The target is a 4Fe-4S domain-containing protein from Clostridia.

Target sequence: MYLESLDLKFIQPCTTDSNRIRIKGSFSRTIEDLFPYLNTYLKTGIYNKKAGTLTFNNGPKIIIMYKEEVAVSKLLNETDAFETLDYIKNIINECADKKDEIIPNEEMRRLPSPIDVYEFLPKINCGKCGVATCLAFSAKLINGSFKPNRCIHLGEKDNEENKEEVEKIVLMLGYDL

Starting binder: YKLIELIRRAIMFIKYYRRVMRWLLRKLKKAKNKKEARRIIRQIRRVIRRYRRELKQFRIRIIEEIRKA

In silico complex, binder last:
Amino acid sequence: MYLESLDLKFIQPCTTDSNRIRIKGSFSRTIEDLFPYLNTYLKTGIYNKKAGTLTFNNGPKIIIMYKEEVAVSKLLNETDAFETLDYIKNIINECADKKDEIIPNEEMRRLPSPIDVYEFLPKINCGKCGVATCLAFSAKLINGSFKPNRCIHLGEKDNEENKEEVEKIVLMLGYDL
Amino acid sequence: YKLIELIRRAIMFIKYYRRVMRWLLRKLKKAKNKKEARRIIRQIRRVIRRYRRELKQFRIRIIEEIRKA
Repeated sequence: MYLESLDLKFIQPCTTDSNRIRIKGSFSRTIEDLFPYLNTYLKTGIYNKKAGTLTFNNGPKIIIMYKEEVAVSKLLNETDAFETLDYIKNIINECADKKDEIIPNEEMRRLPSPIDVYEFLPKINCGKCGVATCLAFSAKLINGSFKPNRCIHLGEKDNEENKEEVEKIVLMLGYDL
Repeated sequence: YKLIELIRRAIMFIKYYRRVMRWLLRKLKKAKNKKEARRIIRQIRRVIRRYRRELKQFRIRIIEEIRKA
């Protein structure tokens, strides 16, 4: 087994959401050699080779992997923390088991662009958000001028999954919801 | 099908609750002073209250699914 254990180091409250927690966990070994393979395996992760990090999401949770530890934020509670640590350990070991089938990639995925956000917008160009097209709205989201809630259609029940994806991209860029 | 999934979720909830409690008990044994120990005890009490509340919710939902069958 590539990663024998992933041990919880400590729990702290989230500064941005008082009802959530953040944790750090220690890997039983360095996983640095696996980062190029994880970069390919995860498909949506952001591998920053210069910083030595691989960042990805599990729902609302933000997971930042370092060479010898992992940080997770937006956790619901302590049981969610242990469940998420098991999830992370499984991904690392699954990737390691399939290493021979994976083409490693050290390139950082491109930064989110208006087109990446546009994929999750309603595309009806209703203009109710204050700009004429949904593509223009996506550009405003990327540059931080607008918040996702300005699109009334993202608040609809049928668009809940799309709303979550838009919010994820906005948070990755460092903006507030 | 719903009943089996509810029971699986309850089992997983109990599994992770036990891991949380073991971890908190280890932290309590390693506490450096009384102030830290009291903080950990307060955390244990909060976890126990959450466990009781969530387990009650599982019981209610499982009983409801049994009655539908």

Every structure and effect described here comes from a computer model's assessment of the interface, not from measurement.

Trial 1. The starting binder is the first template. In its first helix, R19 packs on target F82 and forms a salt bridge with D86, while V20 rests against target E78, T79 and F82. How would binding shift with R19Y+V20F?

Result: It would likely weaken greatly. The model finds no reliable pose, perhaps because two aromatic rings crowd the target's helix.

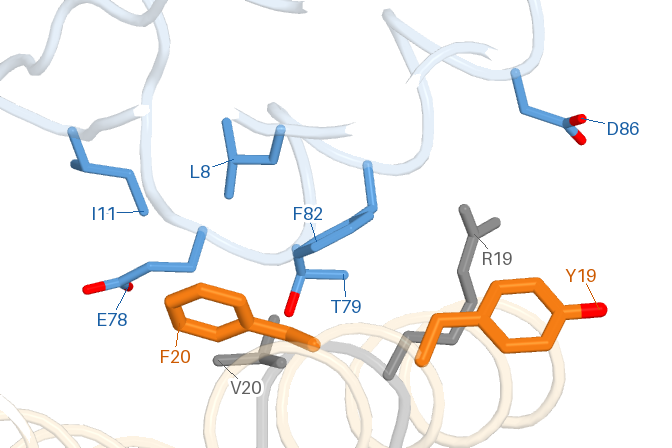
R19Y+V20F near target E78, T79, F82 and D86, with old side chains in gray, new ones in orange and target residues in blue. Here and below, any dashes link polar atoms that lie close in one sampled model; the description keeps to bonds found in a majority of the models.

Trial 2. Binder K27 grazes target K9, and Q43, in the second helix, hydrogen bonds to target E78. Does K27E+Q43W leave binding intact?

Result: Yes, and predicted binding improves, making this the template. W43 keeps the hydrogen bond and adds packing on target I11, a plausible source of the gain. E27 has no lasting contact. Binder R50 gains a hydrogen bond to target T79, which V20 stops touching.

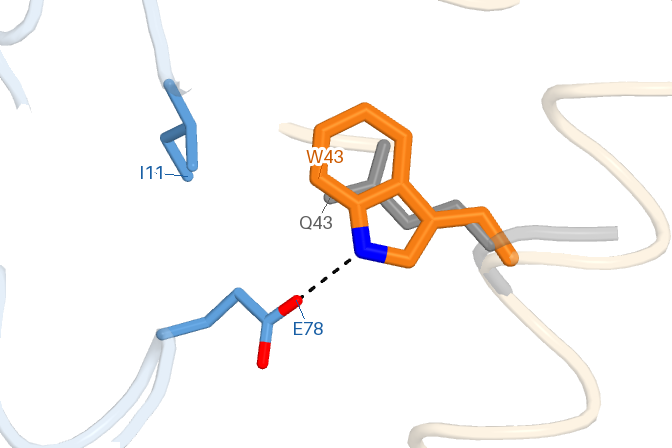
Q43W beside target I11 and E78.

Trial 3. Binder V20 touches target E78 and F82, and W23 lies against target L8, F10, I11 and F82. Is V20H+W23F helpful, harmful or neutral?

Result: Very harmful in the prediction, with no dependable pose. Histidine may be too bulky or polar beside target F82, and phenylalanine may cover less of the hydrophobic patch.

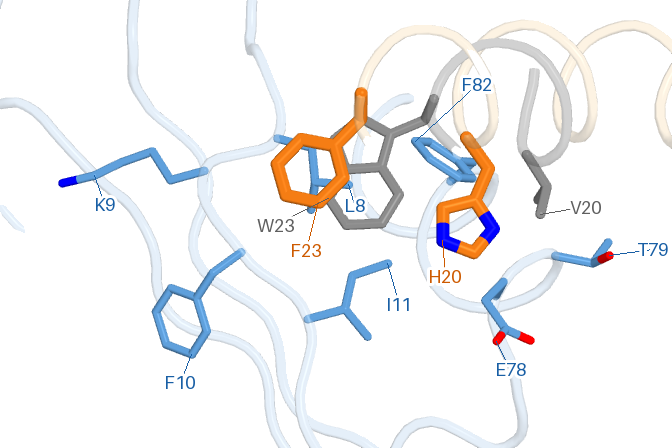
V20H+W23F near target L8, F10, I11, E78 and F82.

Trial 4. Binder V20 sits on target E78 and F82. R50 packs on target N77, forms a salt bridge with E78 and hydrogen bonds to T79. Would V20G+R50M be a gain or a loss?

Result: A large predicted loss, and the binder's placement becomes uncertain. Glycine offers no side chain for packing and methionine no charge, so either could be responsible.

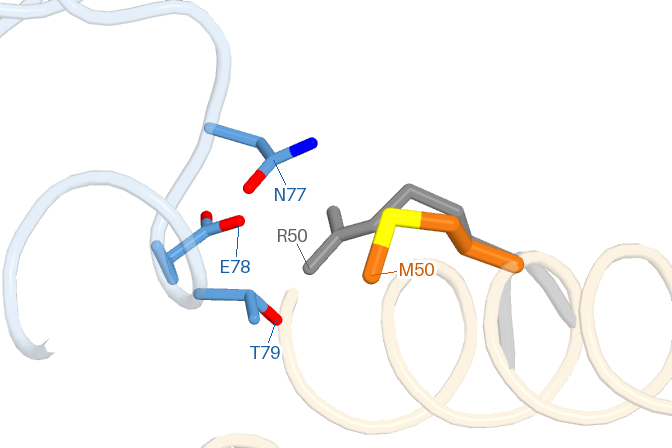
R50M overlaid on the template's pose, near target N77, E78 and T79.

Trial 5. Binder Y16 packs on target T79, F82, E83 and D86 and hydrogen bonds to D86, while R50 engages target N77, E78 and T79. How would binding respond to Y16R+R50I?

Result: It would probably weaken sharply. No convincing pose emerges. Arginine might suit the acidic neighbors, but the pair gives up both a broad ring and a salt bridge.

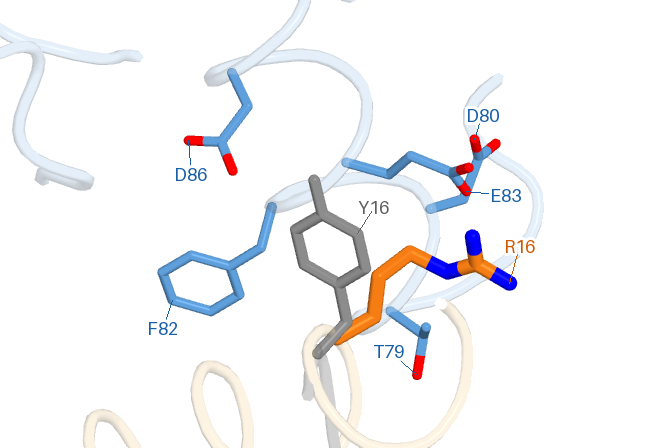
Y16R overlaid on the template's pose, near target T79, F82, E83 and D86.

Trial 6. Binder R19 and R50 form salt bridges with target D86 and E78, respectively. Does R19E+R50A preserve binding?

Result: No, predicted binding is badly impaired, with no settled pose. Neither bridge can form, and the glutamate may repel target D86.

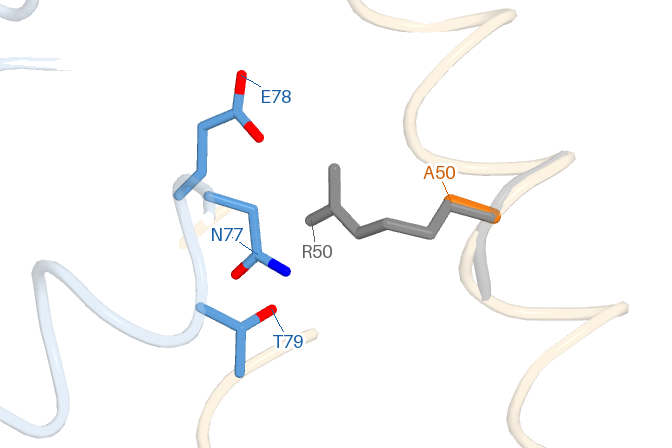
R50A overlaid on the template's pose, near target N77, E78 and T79.

Trial 7. Binder F13 only brushes target T79, while W43 packs on target I11 and hydrogen bonds to E78. Does F13D+W43M help, hurt or do neither?

Result: It is predicted to hurt greatly, and the model cannot place the binder reliably. Methionine lacks tryptophan's ring and hydrogen bond donor, while aspartate may be unwelcome near an acidic surface.

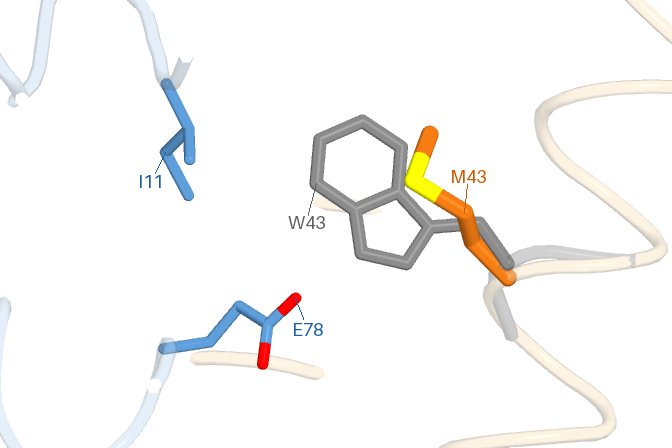
W43M overlaid on the template's pose, near target I11 and E78.

Trial 8. Binder Y16 lies along the target's helix from T79 to D86, and W23 covers target L8, F10, I11 and F82. Would Y16N+W23K bring a gain or a loss?

Result: A heavy predicted loss, without a trustworthy pose. Trading both rings for polar side chains probably removes much of the hydrophobic packing.

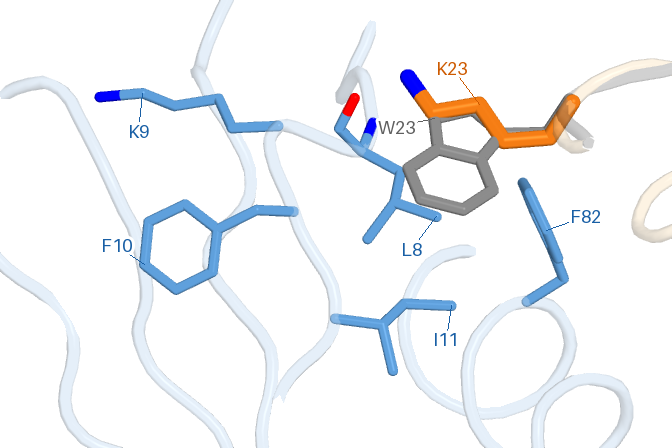
W23K overlaid on the template's pose, near target L8, F10, I11 and F82.

Trial 9. The same two binder rings, Y16 and W23, flank target F82. How would binding change with Y16N+W23Q?

Result: It would likely weaken greatly. The binder docks differently, with N16 skimming target D7, L8 and S26. Q23 packs on target F10 and I11 and hydrogen bonds to the I11 backbone. Neither touches F82, suggesting that the rings help fix the orientation.

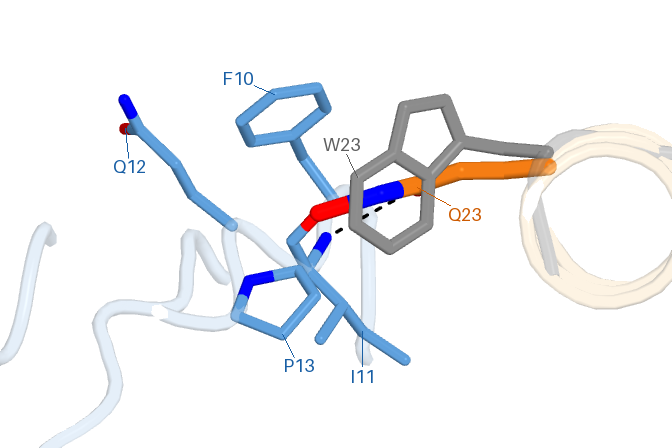
W23Q near target F10, I11, Q12 and P13, with the template overlaid on the variant's pose.

Trial 10. Binder Y16 hydrogen bonds to target D86, and W23 spans target F82 and the neighboring strand. Does Y16N+W23L leave binding intact?

Result: No, the model predicts severe impairment. The pose shifts: L23 packs on target L8 through I11 but misses F82, N16 retains only F82, and binder R19 leaves target D86 for L8. Hydrophobicity at 23 seems insufficient, although Y16N, shared by all three variants, could explain their losses.

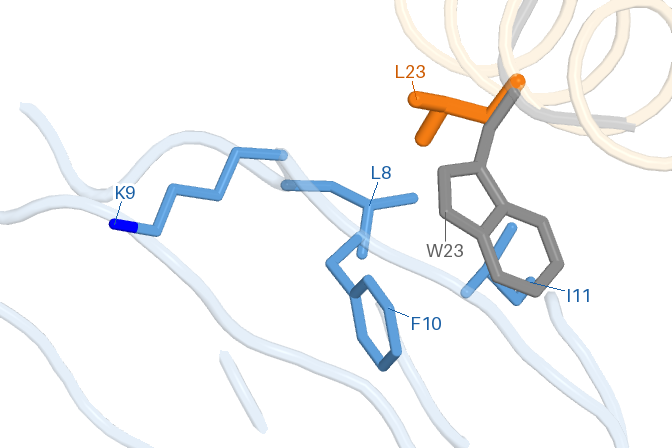
W23L near target L8, K9, F10 and I11, with the template overlaid on the variant's pose.

Trial 11. Binder F13 grazes target T79, and I63, in the second helix, has no consistent target contact. Is F13L+I63R helpful, harmful or neutral?

Result: Helpful in the prediction, and it becomes the template. Neither new residue holds a contact, so the effect may be indirect. Binder K15 gains a salt bridge with target D86, and V20 regains target T79 as R50 loses its hydrogen bond there.

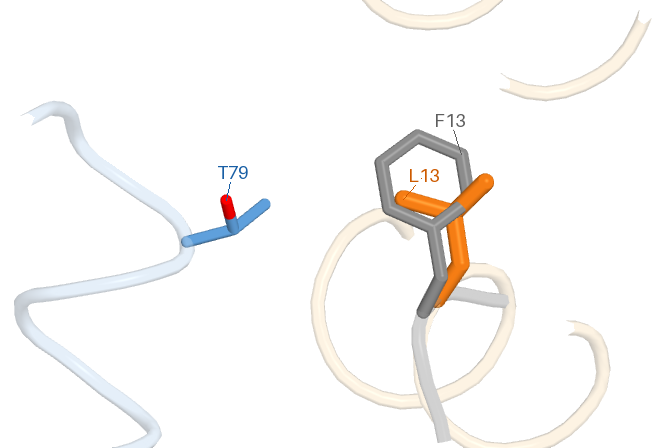
F13L near target T79.

Trial 12. Binder Y16 contacts target T79, F82, E83 and D86, while R50 packs on target N77 and pairs with E78. Would Y16I+R50I be a gain or a loss?

Result: A large predicted loss, with no clear pose. Isoleucine can supply neither the hydrogen bond to target D86 nor the salt bridge to E78, which may explain it.

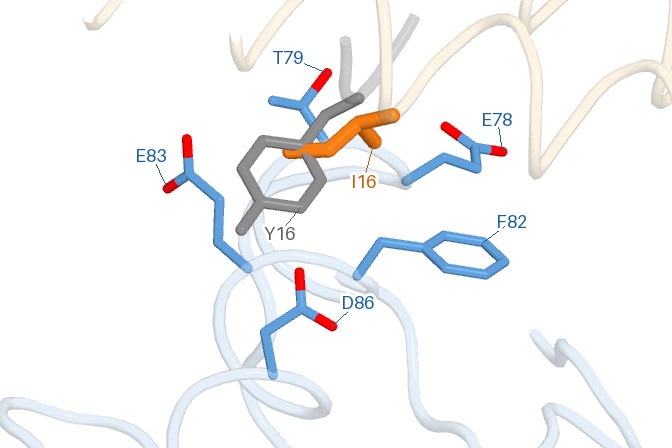
Y16I near target T79, F82, E83 and D86.

Trial 13. In the binder's first helix, Y17 lightly touches target T79 and L25 makes no regular contact. How would binding shift with Y17N+L25G?

Result: It would probably strengthen, and this becomes the template. Neither new residue keeps a target contact, and the binder loses K15's bridge to target D86 and V20's packing on T79. The contacts do not explain the gain.

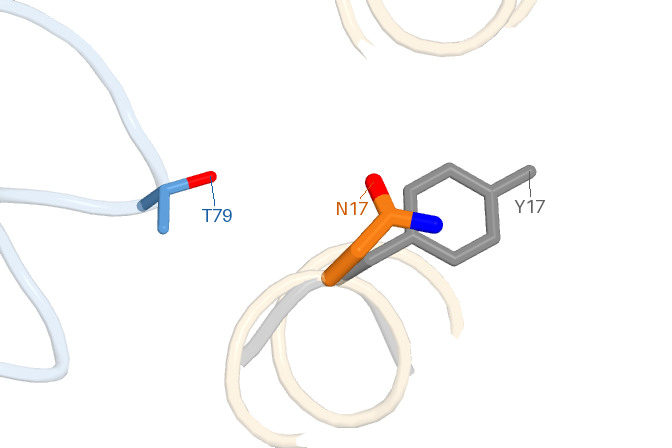
Y17N near target T79.

Trial 14. Binder K15 now just brushes target D86, while R50 packs on target N77 and bridges to E78. Does K15Q+R50H preserve binding?

Result: No, predicted binding falls steeply. Neither replacement stays in contact with the target. Histidine, shorter and mostly uncharged, is probably a poor partner for target E78, though losing the lysine may contribute.

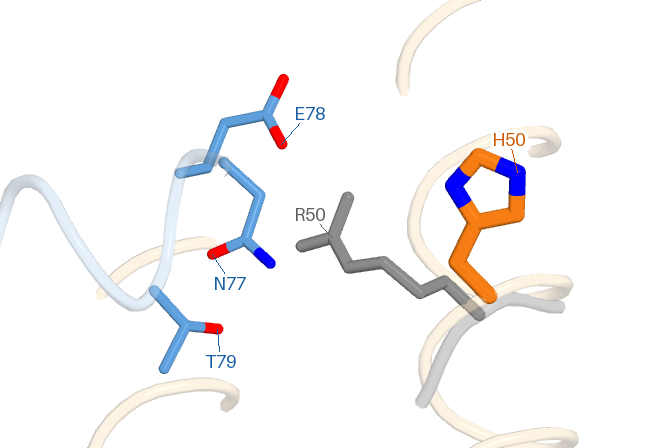
R50H near target N77, E78 and T79.

Trial 15. Binder R19 touches target F82 and pairs with D86, and V20 packs on target E78 and F82. Does R19L+V20I help, hurt or do neither?

Result: It is predicted to hurt. L19 keeps target F82, I20 adds T79, and binder K15 takes over the bridge to D86. The contacts offer no clear cause, though the extra bulk at 20 may fit less well.

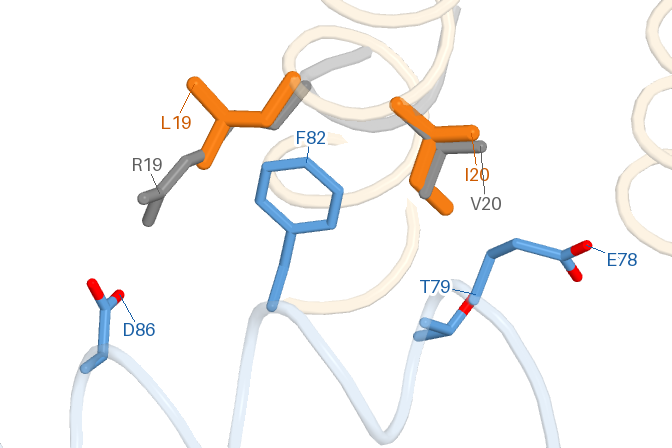
R19L+V20I near target E78, T79, F82 and D86.

Trial 16. Binder R19 pairs with target D86, and R50 with target E78. Would R19E+R50H bring a gain or a loss?

Result: A large predicted loss. The pose shifts and both bridges vanish, leaving E19 on target F82 and H50 grazing N77. The added negative charge probably suits this acidic face poorly.

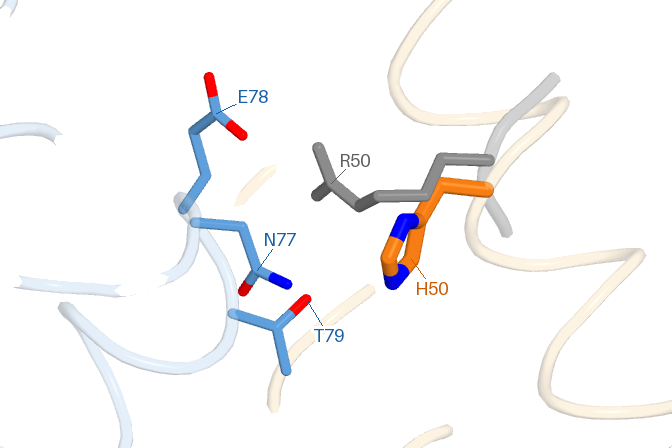
R50H near target N77, E78 and T79.

Trial 17. Binder Y1, at the chain's tip, makes no lasting target contact, while R19 packs on target F82 and bridges to D86. How would binding respond to Y1S+R19A?

Result: It would probably strengthen, and this becomes the template. A19 still packs on target F82, binder K15 picks up the bridge to D86, and Y16 loses target T79. The arginine thus appears dispensable. A small residue may sit more comfortably here, though Y1S could share the credit.

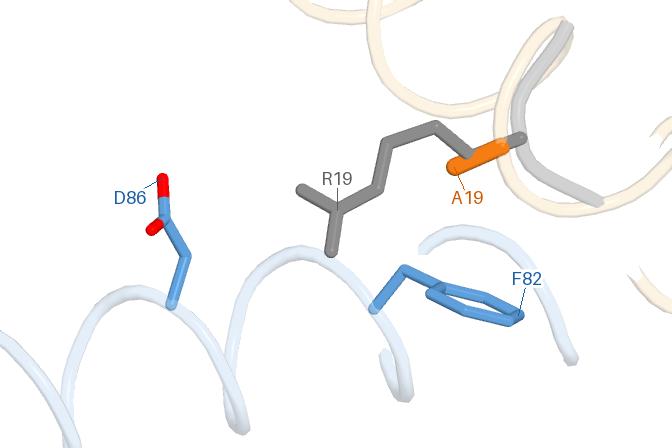
R19A beside target F82 and D86.

Trial 18. Binder N17 lies at the fringe of target T79, and R50 packs on target N77 and pairs with E78. Does N17Q+R50K leave binding intact?

Result: No, predicted binding is impaired. Binder Q17, Y16, V20 and Y51 all gain packing on target T79, but K50 only grazes N77 and E78, and binder V47 loses target E78. Positive charge alone seems unable to replace arginine's reach and hydrogen bonding.

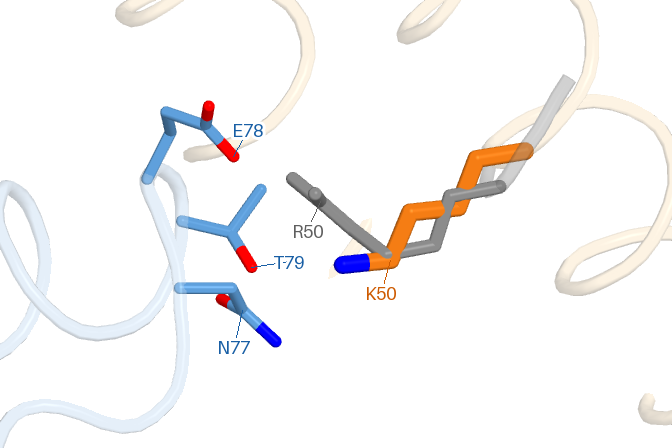
R50K near target N77, E78 and T79.

The best design comes from trial 17 and carries Y1S+F13L+Y17N+R19A+L25G+K27E+Q43W+I63R. It has a confidently modelled interface and is predicted to bind far better than the starting binder.

Final sequence: SKLIELIRRAIMLIKYNRAVMRWLGRELKKAKNKKEARRIIRWIRRVIRRYRRELKQFRIRIREEIRKA

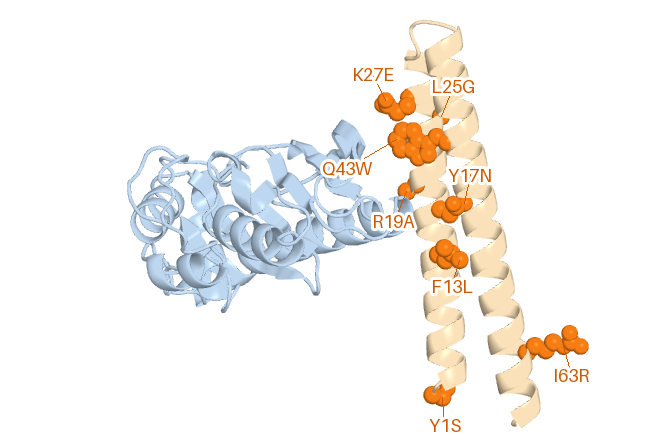
The whole final complex, with the target in pale blue, the binder in pale orange and side chains that differ from the start as orange spheres.

What does this target want from a binder? The predictions favor aromatic packing around target F82 and the strand from L8 to I11, bordered by partners for target E78 and D86. In the binder's first helix, that means Y16 to pack on the target's helix and hydrogen bond to D86, and W23 to cover the hydrophobic patch and hydrogen bond to the L8 backbone. Small A19 and V20 fit against F82, while K15 supplies the salt bridge to D86. In the second helix, W43, V47 and R50 surround target E78, with W43 also reaching I11 and R50 resting on N77.

The predictions disfavor giving up the rings at binder positions 16, 23 and 43, replacing R50 even with lysine, enlarging or removing the side chain at 20, and placing acids at 13 or 19. Mutations always came in pairs, so each single-position preference remains an inference.